# Substitutions in a minibinder directed at a Campylobacterales ferredoxin

A loop phenylalanine, set beside strands bearing methionine, isoleucine and valine, was the most distinctive residue of the site examined on this Campylobacterales ferredoxin. The binder was a helical miniprotein of 90 residues. All structures and effects on binding were computed predictions, and none was measured.

Target sequence: MFKIVVQDRCACFIKSDLENNLEFSSKDDALTKAIEMKNIMNRSFCKKHSFELQEMFNNFIIKFYKEEQKTYCCGNGCCM

Starting binder sequence: SPAAAARRMRRNRSFLRNFLTVLMNMAESDEDRRVLREYDRHVRAGNIRAIRKAVRIMRRAERMLRRNPGSPSQADARELLRLMKRELAN

Structure prediction before any mutation:
Amino acid sequence: MFKIVVQDRCACFIKSDLENNLEFSSKDDALTKAIEMKNIMNRSFCKKHSFELQEMFNNFIIKFYKEEQKTYCCGNGCCM
Amino acid sequence: SPAAAARRMRRNRSFLRNFLTVLMNMAESDEDRRVLREYDRHVRAGNIRAIRKAVRIMRRAERMLRRNPGSPSQADARELLRLMKRELAN
Repeated sequence: MFKIVVQDRCACFIKSDLENNLEFSSKDDALTKAIEMKNIMNRSFCKKHSFELQEMFNNFIIKFYKEEQKTYCCGNGCCM
Repeated sequence: SPAAAARRMRRNRSFLRNFLTVLMNMAESDEDRRVLREYDRHVRAGNIRAIRKAVRIMRRAERMLRRNPGSPSQADARELLRLMKRELAN
């Protein structure tokens, strides 16, 4: 049994038609759906957050991607 | 180096949050879910004491799974949650 879990649920996710905690008997089906969901979220949401996909113990976890522009705002690595 | 330490902290926090998410999906009671939410809140806030407790529990989980690779069983999850509750009481 494989699950898709949206760990970080922003306002855009809550307003969307996307479901949380989906279950699949096939790993390939779960992975395919998880990638589709991640891409929809990255493409169609407000882009305040980027999402990445990770796997742990038969869970496909969609979560905020931490490479935010905040650290990049300092030019030549200026946020050091 | 501060950059290497920060990178290690982000990886550790990310892994811990994933672990807590898996346990949340296995939780059988509202008490268990409250315990997991409390740990998640502290891990997100960078509470060092809570993070150390979570790491100890996670290492226990790794030992439990070493003999039987795959997802934790429901019994494993119950034992880990029991330990997590005990650690919070301390």

In the starting model, binder helix 1 lay across the target's strands, while helix 3 and the following loop met target Phe57. Each variant was made from and compared with the incumbent, the best design up to that point.

(1) In terms of predicted binding, T21W was a large step backward from the starting design. Binder Thr21, on helix 1, had rested against target Val5 and Ile61 and hydrogen bonded to Gln7. The variant could not be placed reliably on the target. Tryptophan lacks the hydroxyl and was probably too large for this space.

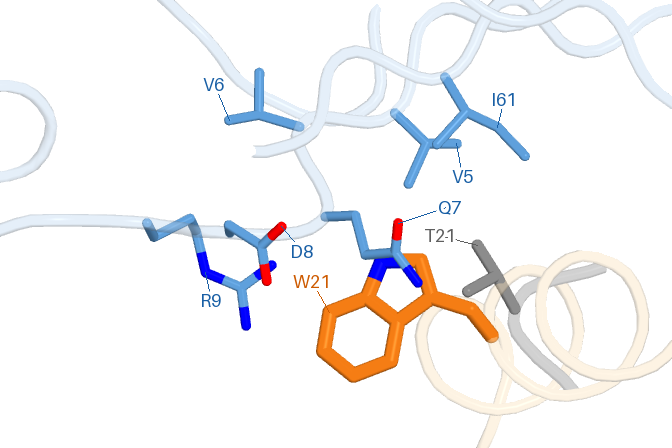
T21W near target Val5, Gln7 and Ile61, with the old side chain in gray, the new one in orange and target residues in blue. Here and below, any dashes link polar atoms that lie close in one sampled model; the text follows the consensus of the predictions, so the two can differ.

(2) The modelled grip of the F19Y+L65F variant was looser than the incumbent's. Binder Phe19, on helix 1, had grazed target Met56 and Phe57, and Leu65, on helix 3, had leaned on Phe57. No dependable complex emerged. Both substitutions added bulk near Phe57 and may have crowded it, although their effects could not be separated.

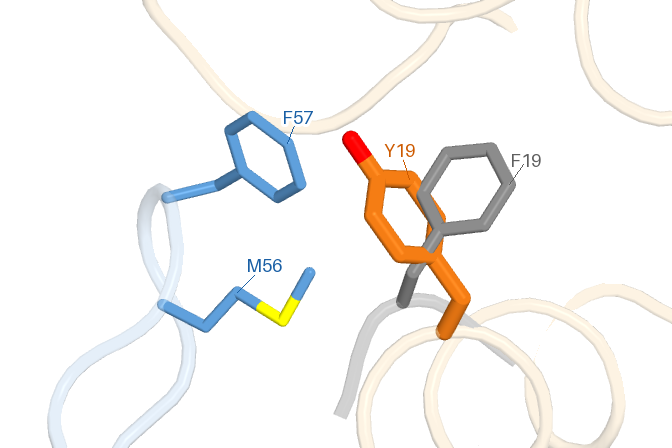
F19Y beside target Met56 and Phe57.

(3) The binder bearing R17N+F19Y was predicted to engage the target far less tightly than the incumbent. Binder Arg17, on helix 1, had formed a salt bridge with target Asp8 and met Gln7 through packing and a backbone hydrogen bond. The new arrangement was uncertain. A short, neutral asparagine cannot preserve a salt bridge, but Tyr19 may also have contributed.

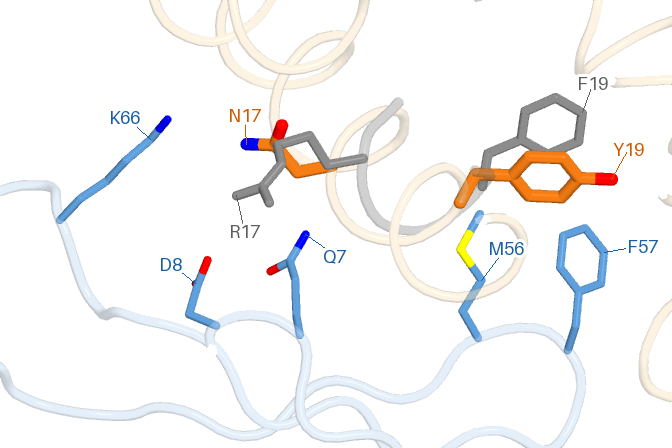
R17N+F19Y with target Gln7, Asp8, Met56 and Phe57.

(4) For F15L+F19L, the computed consequence for complex formation was a large loss. On binder helix 1, Phe15 had lain against target Met56, with Phe19 at the fringe of Met56 and Phe57. The variant found no convincing placement. Leucine retained hydrophobic character, suggesting that shape or size mattered at one or both positions.

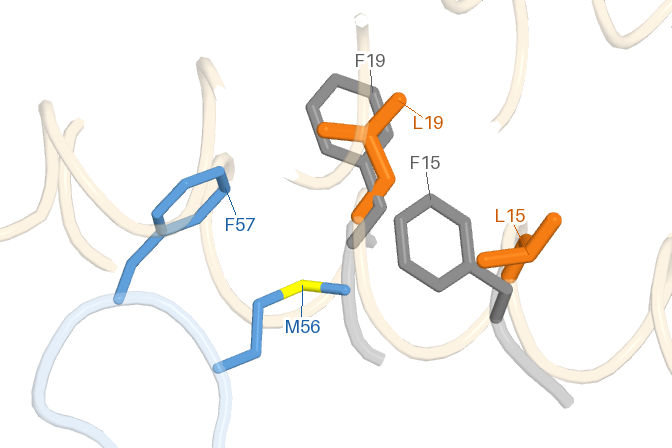
F15L+F19L laid onto the earlier design's pose, near target Met56 and Phe57.

(5) Against the incumbent, N18Y lost heavily on predicted affinity. Binder Asn18, on helix 1, had hydrogen bonded to target Gln7, Gln54 and Lys63 while fitting against Met56 and Ile61. Its compact amide can both donate and accept hydrogen bonds. A tyrosine ring probably could not serve the same network, and the complex was left poorly defined.

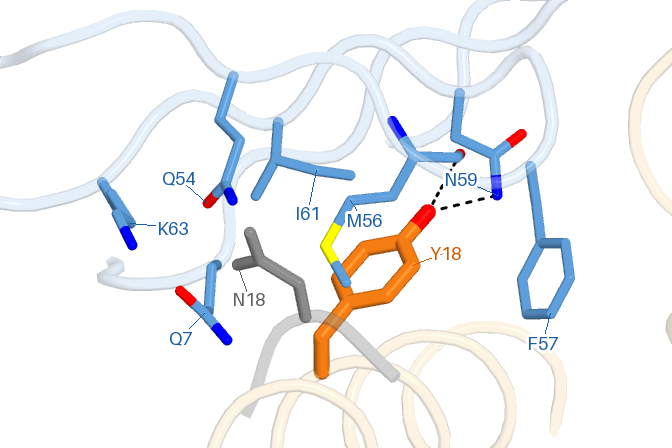
N18Y among target Gln7, Gln54, Met56, Ile61 and Lys63.

(6) Benchmarked against the incumbent, P69G ranked about equally for predicted binding. Neither proline nor glycine at this binder loop position made lasting contact with the target, so the added flexibility apparently mattered little. The substitution was not retained.

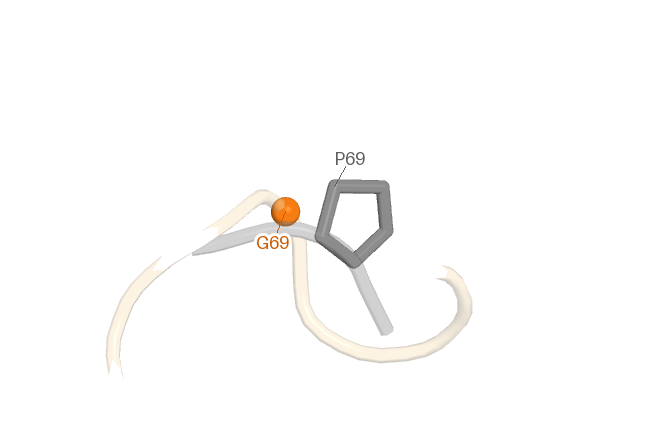
P69G, with no target residue close enough to be drawn.

(7) For modelled binding, N25Y was a major step backward. Binder Asn25, on helix 1, had hydrogen bonded to target Asn59, whereas the tyrosine's contacts could not be assigned with confidence. A rigid aromatic ring may have been hard to accommodate there.

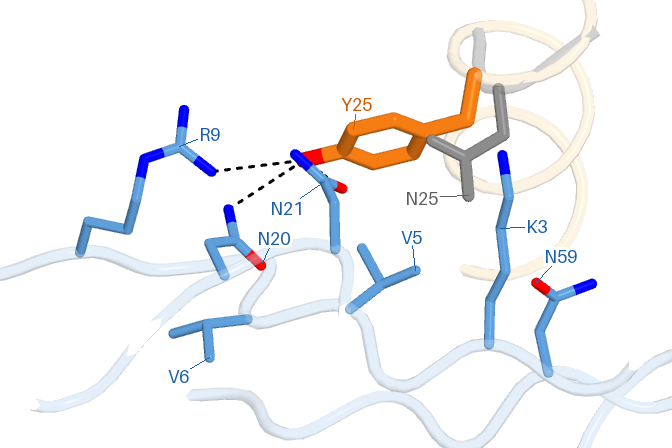
N25Y near target Lys3, Val5, Asn21 and Asn59.

(8) The F19N variant's predicted grip was much looser than before. Binder Phe19 had only brushed target Met56 and Phe57, yet replacing it alone left no trustworthy binding mode. Such light contacts did not explain the size of the loss. The ring may have shielded the nonpolar patch or supported the binder's own fold.

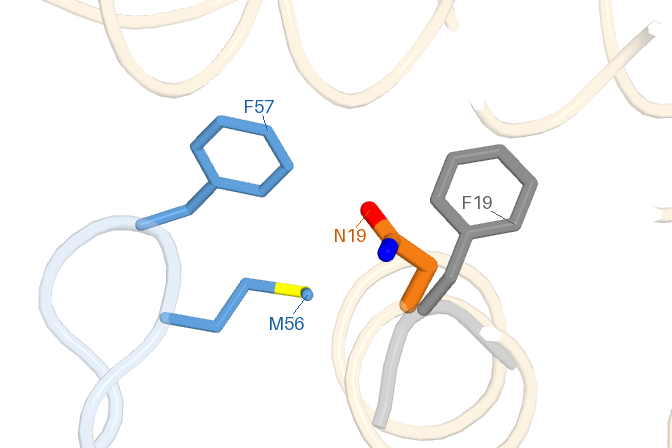
F19N laid onto the earlier design's pose, beside target Met56 and Phe57.

(9) The binder bearing V22Y was expected to engage the target far less tightly than the incumbent. Binder Val22, on helix 1, had nestled against target Met56, Phe57 and Asn59. The variant's position was unresolved, plausibly because tyrosine overfilled a space suited to a small nonpolar group.

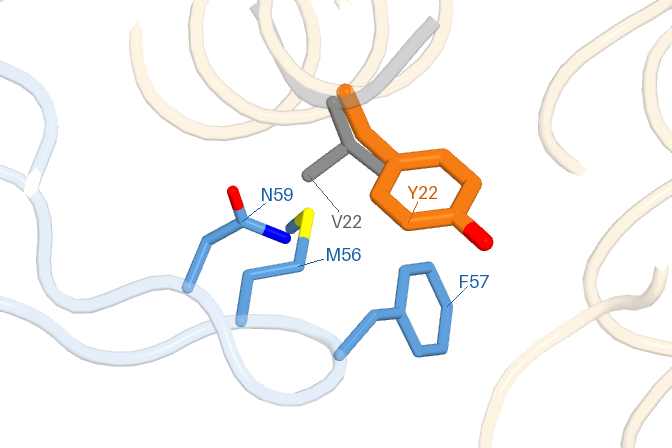
V22Y laid onto the earlier design's pose, with target Met56, Phe57 and Asn59.

(10) R17L+T21Y brought a large loss in computed complex formation. It removed the binder charge that had paired with target Asp8 and the threonine that had met Gln7, Val5 and Ile61. No reliable interface took their place. Both positions had figured in earlier losses, and either the missing charge or the added bulk could have been responsible.

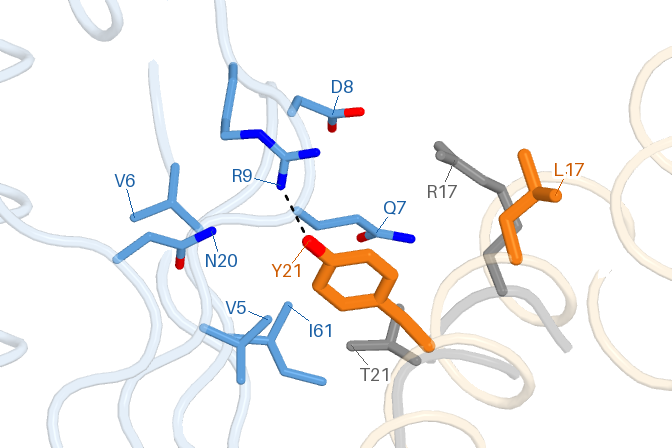
R17L+T21Y near target Val5, Gln7, Asp8 and Ile61.

(11) Against the incumbent, A5I roughly tied on predicted affinity. This position, early in binder helix 1, had no persistent target contact with either side chain, so the larger isoleucine presumably had nothing to engage. Ala5 was kept.

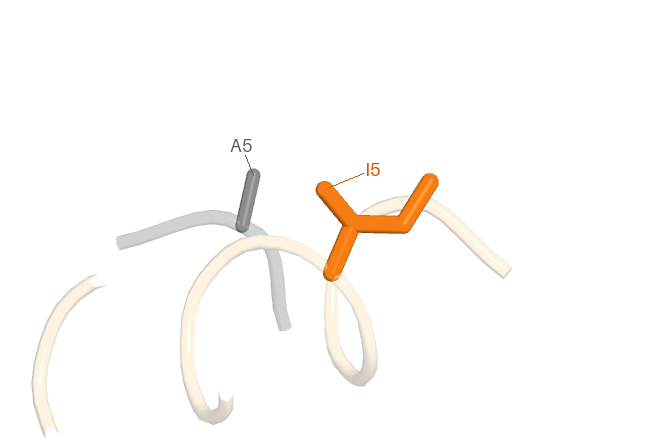
A5I, with no target residue near enough to be shown.

(12) F15V+F19R ranked far below the incumbent for modelled binding. The binder lost both the ring lying on target Met56 and the ring skimming Met56 and Phe57, and could no longer be positioned with confidence. Every variant replacing Phe19 had fared worse, which pointed to that position without excluding a cost from Val15.

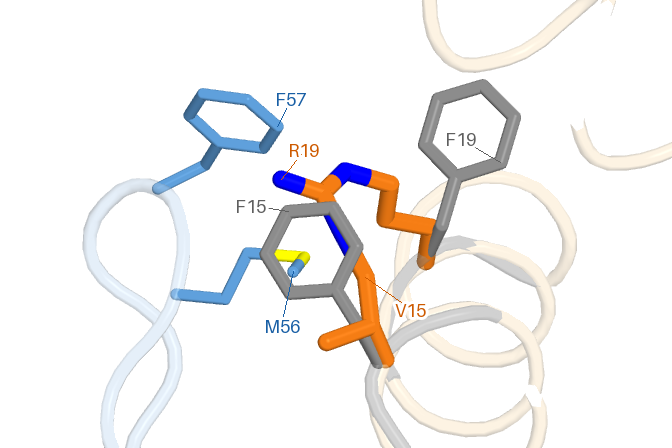
F15V+F19R laid onto the earlier design's pose, near target Met56 and Phe57.

(13) In terms of predicted binding, R13E+N25M was neither a clear gain nor a clear loss. Binder Arg13, on helix 1, had sat near the like charge of target Lys66, whereas Glu13 had no regular partner. Binder Met25 exchanged the hydrogen bond to target Asn59 for packing against Lys3, Val5 and Asn59, and binder Phe19 settled onto Phe57. Flexible methionine seemed to fit where tyrosine had not, although the two substitutions might have offset each other. The starting design remained the incumbent.

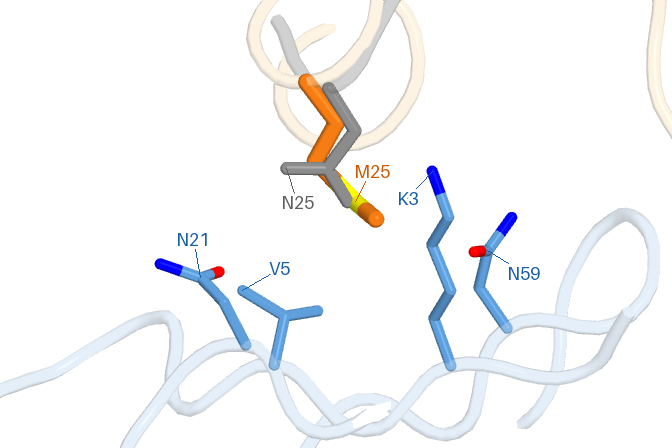
N25M with target Lys3, Val5, Asn21 and Asn59.

(14) The F15R variant's modelled grip was tighter than before, and it became the incumbent. Binder Arg15 only grazed target Met56, on which phenylalanine had rested. Elsewhere, binder Phe19 gained packing against target Phe57, and binder Asn25 reached target Val5 and hydrogen bonded to Asn21. In exchange, target Gln7 lost its packing with Arg17 and its hydrogen bond with Asn18, and binder Val22 left Met56. The benefit may have come from a resettling of helix 1, since arginine's own contact did not account for it.

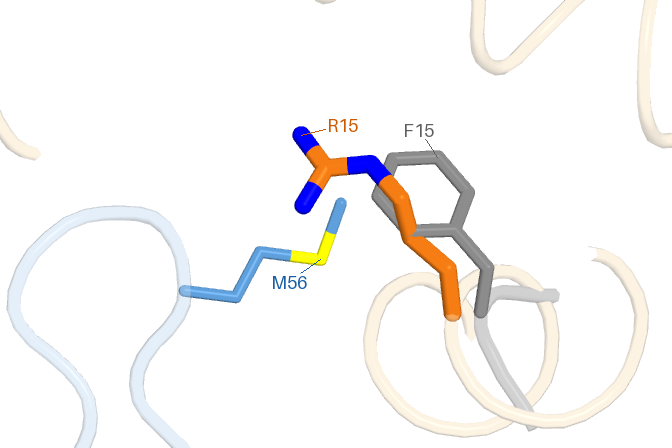
F15R beside target Met56.

(15) The binder bearing S14D+T21A was predicted to engage the target much less tightly than the new incumbent. On binder helix 1, Ser14 had hydrogen bonded to target Gln54 and Lys63, while Thr21 had bonded to Gln7 and touched Val5. Without these hydroxyls no credible complex was obtained, even though aspartate could in principle pair with Lys63. Neither substitution was tested alone.

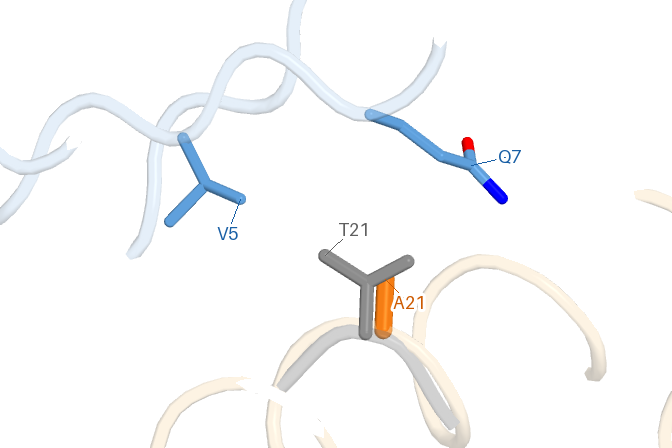
T21A near target Val5 and Gln7.

(16) L20F+P69G yielded a gain in computed complex formation, and both substitutions were carried forward with F15R. Neither position 20, on helix 1, nor loop position 69 contacted the target consistently, before or after. However, target Gln7 gained hydrogen bonds with binder Arg17 and Asn18, along with packing from Arg17. Binder Asn25 and Met58 lost their packing on target Val5 and Met56, respectively, and binder Ser71 lost its bond to the Phe57 backbone. The effect was presumably indirect. P69G had been neutral in the starting design, which hinted at a role for Phe20 but did not isolate it.

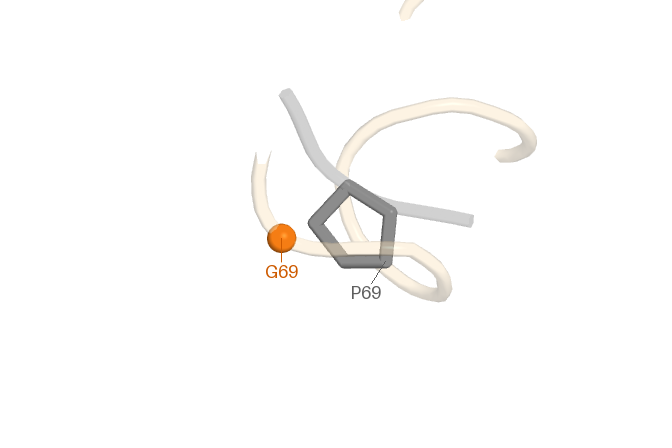
P69G in close-up, with no target residue within drawing range.

(17) Against the incumbent, L65A won on predicted affinity and was retained. Binder Ala65 still lay against target Phe57, as leucine had. Binder Val22 and Ser71 now also packed against that residue, and Ser71 regained its hydrogen bond to the Phe57 backbone while giving up one to Asn58. The backbone hydrogen bond between binder Arg17 and target Gln7 was also lost. The smaller side chain probably let the binder close around Phe57, consistent with the earlier loss in a variant containing the bulkier Phe65.

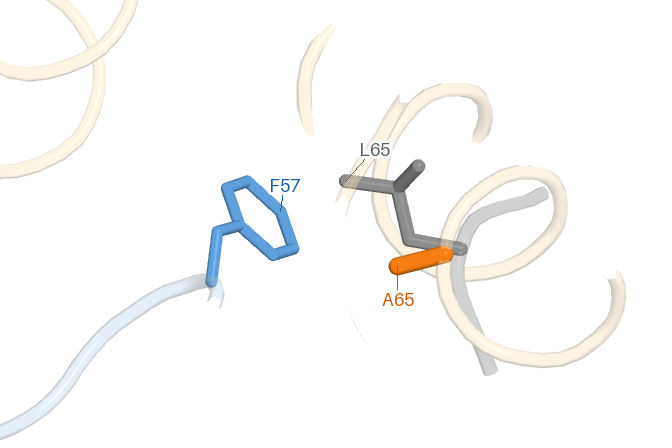
L65A beside target Phe57.

The best design overall carried F15R+L20F+L65A+P69G. It ranked far above the start for predicted binding, and its interface was modelled with confidence.

Final binder sequence: SPAAAARRMRRNRSRLRNFFTVLMNMAESDEDRRVLREYDRHVRAGNIRAIRKAVRIMRRAERMARRNGGSPSQADARELLRLMKRELAN

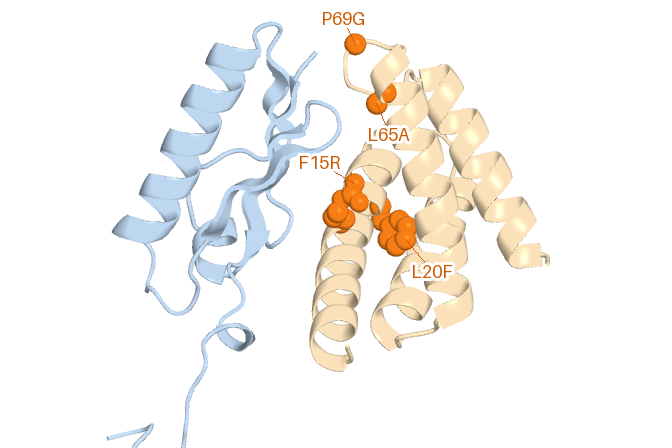
The whole final complex, with the target in pale blue, the binder in pale orange and side chains that differ from the start as orange spheres.

Taken together, the predictions favored a binder that enclosed target Phe57 without crowding it. In the final model, binder Phe19, Val22, Ala61, Glu62, Ala65, Ser71 and Pro72 surrounded that residue, and Gly69 made a backbone hydrogen bond with neighboring Asn58. Alanine was preferred to leucine at position 65, and arginine to phenylalanine at position 15, where it finally rested on target Met56. Phe20 and Gly69 were supported only as a pair.

Along helix 1, the predictions favored compact polar side chains: Asn18 for target Gln7, Gln54 and Lys63, and Thr21 for Gln7. Binder Ser14, bonded to Lys63, and Arg17, paired with Asp8, also appeared worth keeping, although each was changed only in combination. The changes to avoid, by these predictions, were replacing Phe19 and placing large aromatic side chains at binder positions 18, 21, 22 or 25.